The target is Delta-vph, a protein from Gammaproteobacteria, and the sequence used here may be just one domain of it: MKHHAQTSADGFTLDIVYPMHPLWSQVIEHVSQRYQEAFFAELKQFMPAYLTLIEGGQIISVCGFRIAEDEPLFLEQYLEDDAQKLVSNVFNCDVKRSNLVEFGHLASFAKGMSSLHFYLIAEMLVNLGFEWCIFTATDPLHAMMARLGLEPHIIAQADQNKVPDAESTWGSYYEHQRRVLAGNLQKGLERLRLVQERKRKQA

Its binding site combines helical surfaces with neighbouring strands and loops. The binder is an antibody Fv, with heavy (HC) and light (LC) chains that start as: VH: EVQLVQSGAEVKKPGASVKVSCKASGETSTYDFIHWVRQAPGQGLEWIGGIVPGLGKIVYRRKFQGRVTMTADTSTSTVYMELSSLRSEDTAVYYCARQDYSRGLDVWGQGTLVTVSS VL: DVQVTQSPSSLSASVGDRVTITCRSSQSLALAIGRNALSWYLHKPGKAPQLLIYEASNRESGVPDRFSGSGSGTDFTLTISSLQPEDFATYYCMQHLAQPLTFGQGTKVEIK

Computed backbone of the complex, before any changes:
Amino acid sequence: MKHHAQTSADGFTLDIVYPMHPLWSQVIEHVSQRYQEAFFAELKQFMPAYLTLIEGGQIISVCGFRIAEDEPLFLEQYLEDDAQKLVSNVFNCDVKRSNLVEFGHLASFAKGMSSLHFYLIAEMLVNLGFEWCIFTATDPLHAMMARLGLEPHIIAQADQNKVPDAESTWGSYYEHQRRVLAGNLQKGLERLRLVQERKRKQA
Amino acid sequence: EVQLVQSGAEVKKPGASVKVSCKASGETSTYDFIHWVRQAPGQGLEWIGGIVPGLGKIVYRRKFQGRVTMTADTSTSTVYMELSSLRSEDTAVYYCARQDYSRGLDVWGQGTLVTVSS
Amino acid sequence: DVQVTQSPSSLSASVGDRVTITCRSSQSLALAIGRNALSWYLHKPGKAPQLLIYEASNRESGVPDRFSGSGSGTDFTLTISSLQPEDFATYYCMQHLAQPLTFGQGTKVEIK
Repeated sequence: MKHHAQTSADGFTLDIVYPMHPLWSQVIEHVSQRYQEAFFAELKQFMPAYLTLIEGGQIISVCGFRIAEDEPLFLEQYLEDDAQKLVSNVFNCDVKRSNLVEFGHLASFAKGMSSLHFYLIAEMLVNLGFEWCIFTATDPLHAMMARLGLEPHIIAQADQNKVPDAESTWGSYYEHQRRVLAGNLQKGLERLRLVQERKRKQA
Repeated sequence: EVQLVQSGAEVKKPGASVKVSCKASGETSTYDFIHWVRQAPGQGLEWIGGIVPGLGKIVYRRKFQGRVTMTADTSTSTVYMELSSLRSEDTAVYYCARQDYSRGLDVWGQGTLVTVSS
Repeated sequence: DVQVTQSPSSLSASVGDRVTITCRSSQSLALAIGRNALSWYLHKPGKAPQLLIYEASNRESGVPDRFSGSGSGTDFTLTISSLQPEDFATYYCMQHLAQPLTFGQGTKVEIK
């Protein structure tokens, strides 16, 4: 049964996969396998939904997301205040929780598809009316985003001492310094579109 | 297979409110983006806003901000649009329509005529 | 706001004629991977609008082959290759690159 998200004729599909979706178990296995391989993590909890890129019938990339309006964010356990208040202060504007999403489980990318996957994520979320994103990133991920011309802002450090059972659940995840970053989805989308256009011209 | 069925025509006086319902049936998802579009007599189509019930995400066109309220009842697969402080220029046929991710508006309700007259 | 403008506002044609309607956007509607955030609709009095063409050039399921869309960026065209009696209607383009979603003014096609 098709519930949302539609295919392009070019062989890529972006879909929102939630617990009742036919692909849920495959997405959960994909995330679990990637985190076990990367961090020796044994994830106990998953995001309520995943933005899933599919090519040729195979899951090639996933990104979990959570709506700030619906529930406390995972990363708020690192923060001194509500996420939307801190983001509002940093960007000097009124950020509402109804327009803010948290990304999670970003480490499941494959084969350097990151800029296309980021573009498609931003495109879908902007189409749904979201304006802001917030997420935890390593220094290498932050640097890669900067090379793409994205301008995420640092909100806080991600201290593993604020996460229950961090070592048993997340393995070596916190061995690298992690930061909470936030960004504007529409500005990111515009920048990523230009990156995709340059790639098409060079091919 | 997916159908959107709207509530019936309404006649209202200036200053009143109207609440139009849109019930989805068939292969539906609470993650569908349901839009509201109207057409006044002799005019083109005008977007009012929309709602994603499963995300609780609501967007209003700025022109209608403060006069429109959109809600959803996911247990009945129904969305609602309420327009307050009605004026004669709000006389129109109001449509709900579903957006598939990249396709625009692929499924439309049958329309609800709202007539505002003194 | 992104504006889309249709031309002509109305036309008269005979059954069998080729009909062309244009839609121009105030800014590029280009998306990644060669896509465009533009769709075409048919609207008859007393009926709901019907999606004909999505992403500028793709026919929606059940839409006859005589309908085709073309164009990219800022300039788009809907073509009806051989007009049929059931094709008299008003046609709209719509952009969904950015909110607010905006429609063209409409093109009324009258069959002689």

Numbering runs sequentially along each chain and follows no antibody scheme. All structures and changes in binding are computed, not measured. Each mutant is built on and compared with the incumbent, the best design so far.

## HC 31 and LC 30

Q: HC Tyr31 rests against target Tyr18, while LC Ala30 grazes target Arg193. Does combining HC p.Tyr31Phe with LC p.Ala30Gln hurt binding?

A: Yes, predicted binding falls sharply, and the starting design stays. No reliable pose emerges, so the contacts offer no explanation, and neither substitution can be blamed alone.

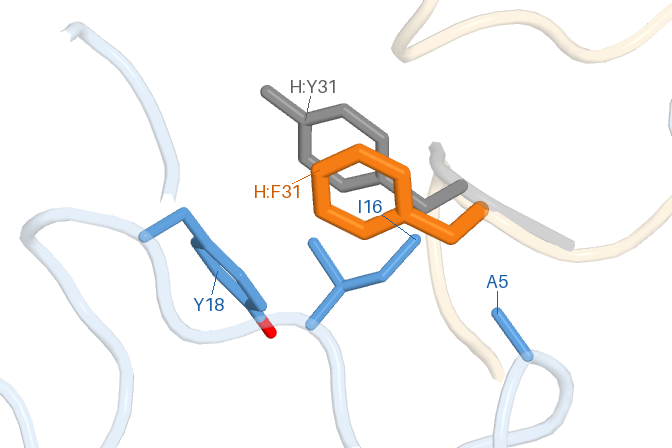
HC p.Tyr31Phe is shown with the old side chain gray, the new one orange, and target Ala5, Ile16 and Tyr18 blue. The close-ups each come from a single predicted structure, whose polar contacts are dashed; only those that persist from model to model count as bonds in the text.

## LC 32

Q: LC Ala32 sits against target Tyr119 and Gln196, its backbone hydrogen-bonded to that tyrosine. Before I order LC p.Ala32Ser, is it expected to hurt binding?

A: Yes, predicted binding suffers badly, and alanine stays. The mutant cannot be placed with confidence. A hydroxyl may be hard to accommodate where a small nonpolar methyl fits.

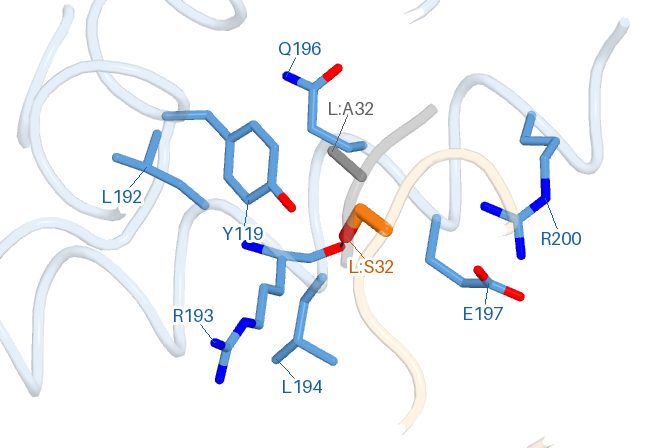
LC p.Ala32Ser appears beside target Tyr119, Arg193, Gln196 and Arg200.

## HC 27

Q: HC Glu27 touches target Met1. Can HC p.Glu27Tyr be regarded as beneficial?

A: No, it is predicted to be highly detrimental and is dropped. Lost charge or added bulk could be responsible, but there is no trustworthy pose to tell them apart.

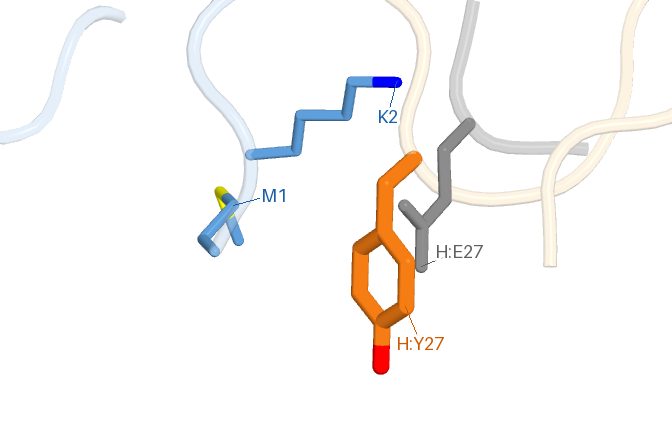
HC p.Glu27Tyr is drawn with target Met1 and Lys2.

## HC 31

Q: HC p.Tyr31Lys replaces the ring lying against target Tyr18. Which bin does it belong in: stronger binder, weaker binder or no change?

A: Stronger binder, by prediction, and it becomes the incumbent. The lysine forms a salt bridge with target Asp15 and leans on target Ile16, while HC Leu55 loses its packing against target Ile67 and Phe130. A long side chain with a positive tip plausibly suits this strand, where acidic and hydrophobic residues adjoin.

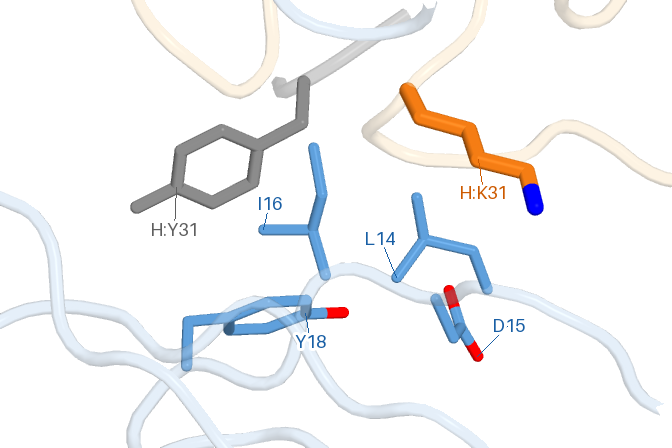
HC p.Tyr31Lys is shown with target Asp15, Ile16 and Tyr18.

## HC 30 and LC 31

Q: HC Thr30 contacts target Tyr18, and LC Leu31 only brushes target Tyr119, Glu123 and Arg193. If HC p.Thr30Ser and LC p.Leu31Val were the only differences from the incumbent, would binding stay the same?

A: No, it is predicted to decrease greatly, so neither is kept. No dependable pose results. Both substitutions trim nonpolar surface, which may loosen packing, but their separate effects are unknown.

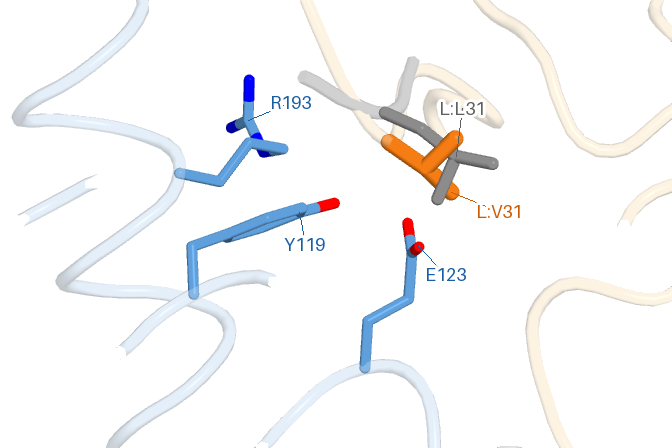
LC p.Leu31Val is overlaid on the incumbent's pose, near target Tyr119, Glu123 and Arg193.

## HC 30 and HC 102

Q: HC Thr30 meets target Tyr18, whereas HC Ser102 has no consistent target partner. Up, down or flat: where do HC p.Thr30Val and HC p.Ser102Met together send binding?

A: Up, in the prediction, and both join the incumbent. The valine nestles against target Ile16 and Tyr18, and the methionine lies along target Glu123 and Asn127. Swapping a hydroxyl for a methyl may suit the hydrophobic patch, and methionine adds reach toward the helix, but neither earns the credit alone.

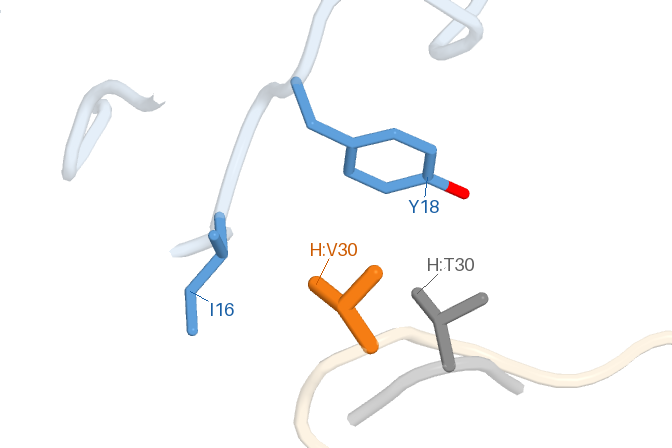
HC p.Thr30Val appears with target Ile16 and Tyr18.

## HC 59

Q: HC Val59 skims target Leu128 and Gly129. Does HC p.Val59Ala hurt binding?

A: Yes, modelled binding weakens, and valine stays. Alanine makes no lasting target contact. HC Lys57 gains a hydrogen bond to the backbone of target Ser98, but LC Gln99 loses its bond to the backbone of target Asn127. Valine may therefore help position its neighbours.

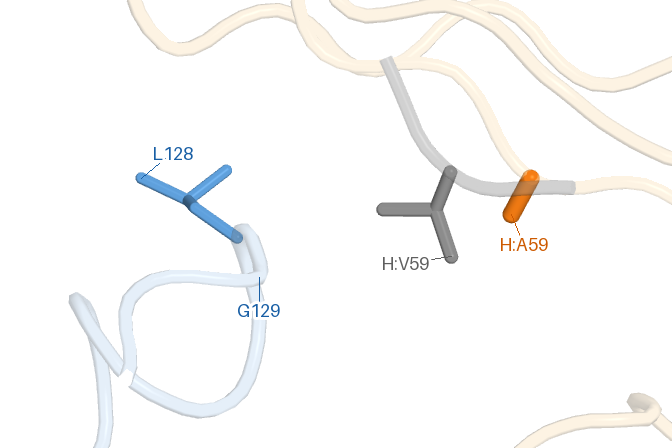
HC p.Val59Ala is drawn beside target Leu128 and Gly129.

## LC 33

Q: LC Ile33 rests on target Ala9. Before LC p.Ile33Phe goes on the order sheet, does it hurt binding?

A: No, it is predicted to help, and this mutant becomes the incumbent. The ring keeps the contact with target Ala9 and also reaches target Leu116, Tyr119 and Arg200. A hydrophobic side chain that extends farther than isoleucine probably fits this space better.

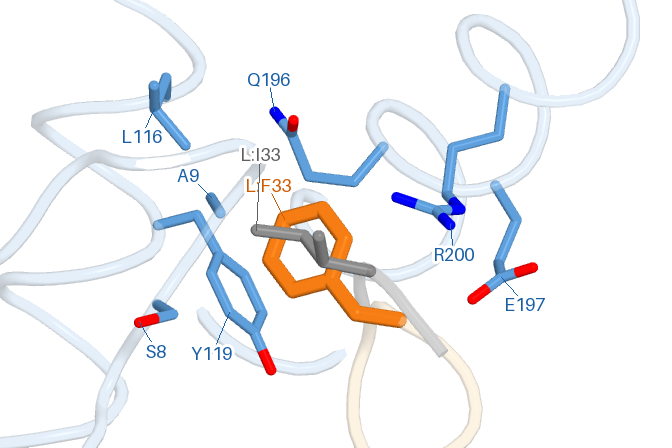
LC p.Ile33Phe is shown among target Ala9, Leu116, Tyr119 and Arg200.

## LC 33 again

Q: LC Phe33 now touches target Ala9, Leu116, Tyr119 and Arg200. Can LC p.Phe33Met be counted as beneficial?

A: No, it is essentially inconsequential for predicted binding, so phenylalanine stays. Methionine settles against target Ala9 and Asp10. Its similar showing suggests that neither the aromatic ring nor its particular helix contacts are essential.

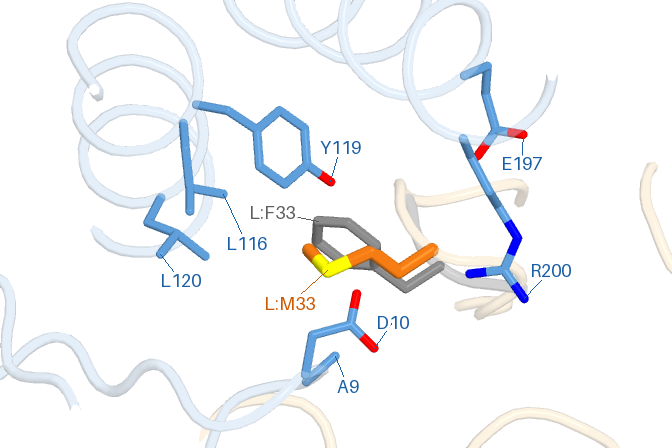
LC p.Phe33Met appears with target Ala9, Asp10, Leu116 and Tyr119.

## LC 35

Q: LC Arg35 forms a salt bridge with target Glu123. Does LC p.Arg35Thr sort as stronger, weaker or unchanged?

A: Much weaker, as computed, and arginine is retained. Threonine holds no stable contact with the target. Short and uncharged, it cannot replace the salt bridge, which likely explains the loss.

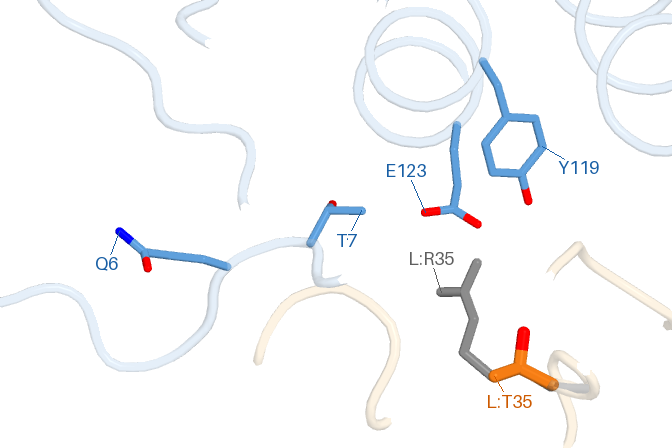
LC p.Arg35Thr is drawn with target Gln6, Thr7, Tyr119 and Glu123.

## HC 100

Q: HC Asp100 makes glancing contact with target Lys2 and Ala5. With HC p.Asp100Ser as the only difference, would binding remain the same?

A: Yes, it is predicted to stay about level, and the incumbent stands. Serine finds no regular target partner, suggesting that the aspartate adds little despite the nearby lysine.

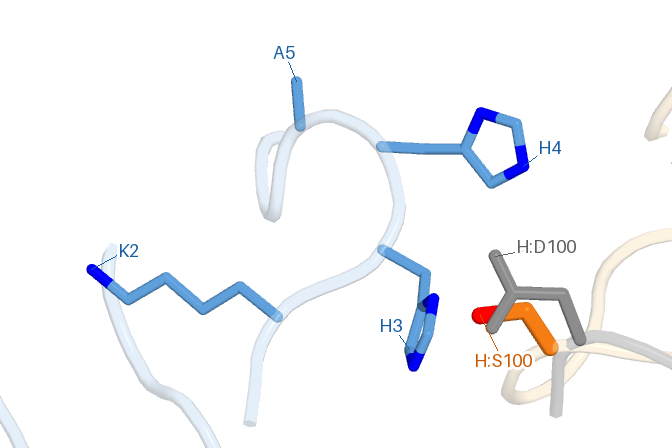
HC p.Asp100Ser is shown near target Lys2, His3, His4 and Ala5.

## HC 99 and HC 102

Q: HC Gln99 just reaches target Asn127, and HC Met102 lies against target Glu123 and Asn127. Is binding up, down or flat with HC p.Gln99Glu plus HC p.Met102Ser?

A: Roughly flat in the model, so neither is carried forward. The glutamate hydrogen-bonds to target Asn127, while the serine only grazes methionine's former partners. The new bond may offset lost packing, or both changes may matter little.

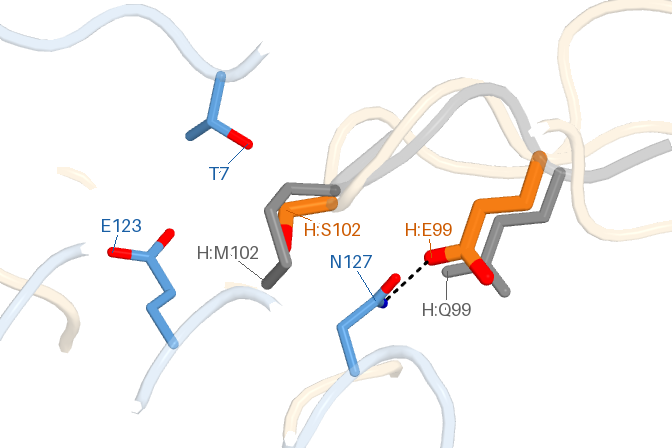
HC p.Gln99Glu and HC p.Met102Ser appear with target Thr7, Glu123 and Asn127.

## HC 55

Q: HC Leu55 lightly touches target Ile16, Phe65, Ile67, Asp70 and Leu128. Does HC p.Leu55Asp hurt binding?

A: Yes, predicted binding drops steeply, and leucine stays. The binder adopts a different pose, with the aspartate against target Gln26. A negative charge is probably unwelcome in the original patch, which is mostly hydrophobic and already holds an acid.

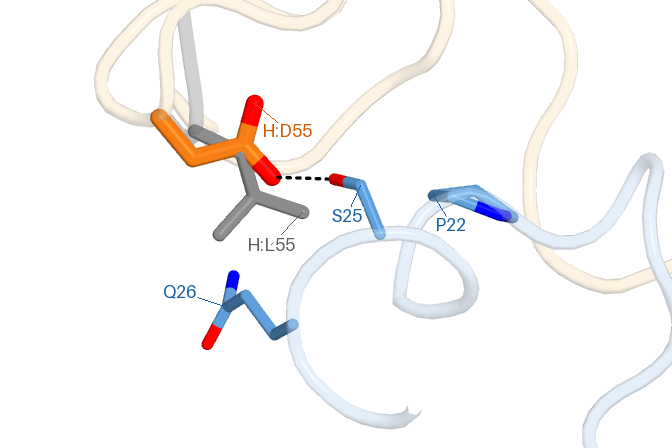
HC p.Leu55Asp is shown with the incumbent overlaid on the new pose, near target Pro22, Ser25 and Gln26.

## LC 99

Q: LC Gln99 hydrogen-bonds to the backbone of target Asn127. If I order LC p.Gln99Ser, should I expect binding to suffer?

A: No, the prediction is essentially neutral, and the incumbent remains. Serine loses the bond and merely brushes target Gly129, so that bond appears dispensable on its own.

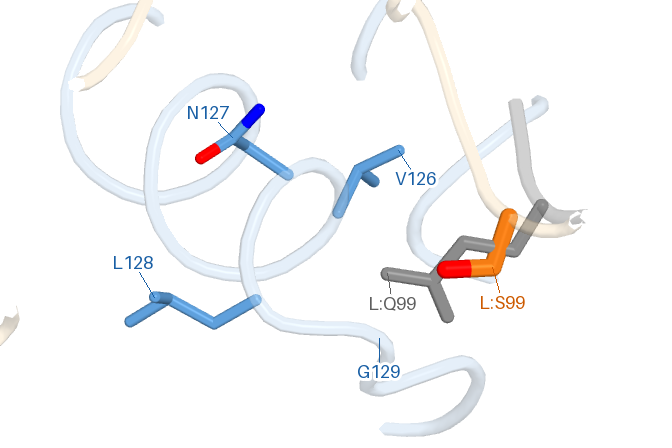
LC p.Gln99Ser is drawn beside target Val126, Asn127, Leu128 and Gly129.

## HC 31 again

Q: HC Lys31 pairs its charge with target Asp15 and, in the incumbent, touches target Met124. Can HC p.Lys31Phe be regarded as beneficial?

A: No, predicted binding hardly changes, and lysine stays. The ring contacts target His3, His4, Ala5, Ile16 and Tyr18. Meanwhile, HC Leu55 gains packing against target Ile67, and HC Val30 loses it against target Tyr18. Broader packing seems to compensate for the salt bridge. This casts suspicion on LC p.Ala30Gln in the first mutant, although the backgrounds differ.

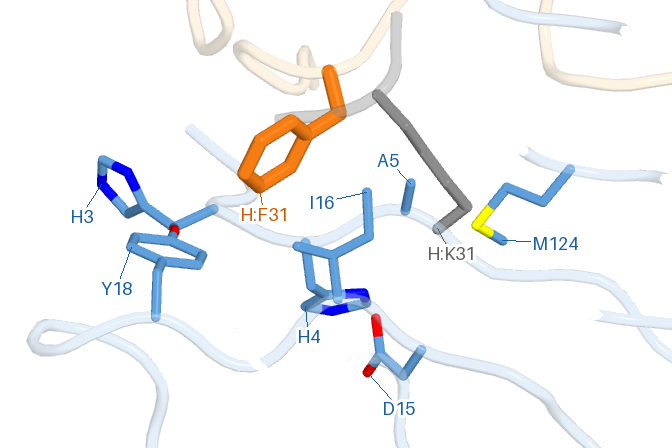
HC p.Lys31Phe appears among target His3, His4, Ala5, Asp15, Ile16, Tyr18 and Met124.

## The overall best

The best design carries HC p.Thr30Val, HC p.Tyr31Lys, HC p.Ser102Met and LC p.Ile33Phe. Its interface is confidently modelled, and its predicted binding is far better than the starting design's.

Its sequence is: VH: EVQLVQSGAEVKKPGASVKVSCKASGETSVKDFIHWVRQAPGQGLEWIGGIVPGLGKIVYRRKFQGRVTMTADTSTSTVYMELSSLRSEDTAVYYCARQDYMRGLDVWGQGTLVTVSS VL: DVQVTQSPSSLSASVGDRVTITCRSSQSLALAFGRNALSWYLHKPGKAPQLLIYEASNRESGVPDRFSGSGSGTDFTLTISSLQPEDFATYYCMQHLAQPLTFGQGTKVEIK

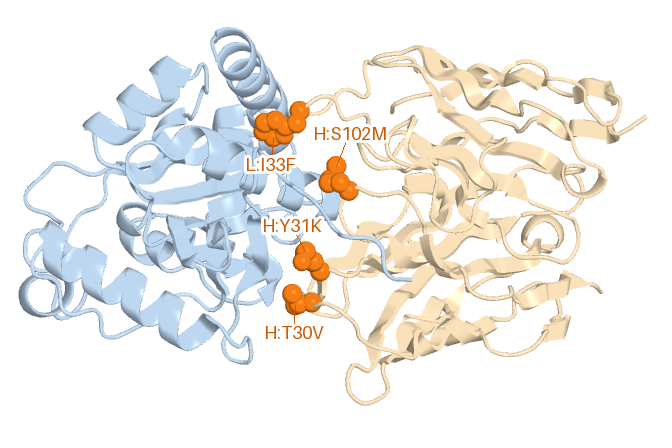
The whole complex shows the target in pale blue, the binder in pale orange, and side chains that differ from the start as orange spheres.

## What this target wants

Along the target's helices, the predictions favor small, nonpolar LC Ala32 against target Tyr119 and positive LC Arg35 opposite target Glu123. LC 33 does best with a far-reaching hydrophobic side chain, either phenylalanine or methionine.

Around target Asp15, Ile16 and Tyr18, they favor a salt-bridging lysine or a well-packed phenylalanine at HC 31. Hydrophobic HC Val30 and HC Met102 are favored as a pair, though the methionine may be replaceable. HC Phe33, Val52, Lys57 and Tyr101 also carry the modelled interface, but no mutant tests them. HC 100 and LC 99 each tolerate serine.

The predictions argue against putting an acid at HC 55, a tyrosine at HC 27 or a serine at LC 32. They also disfavor removing the LC Arg35 salt bridge, shrinking HC Val59, or trimming HC 30 and LC 31 together.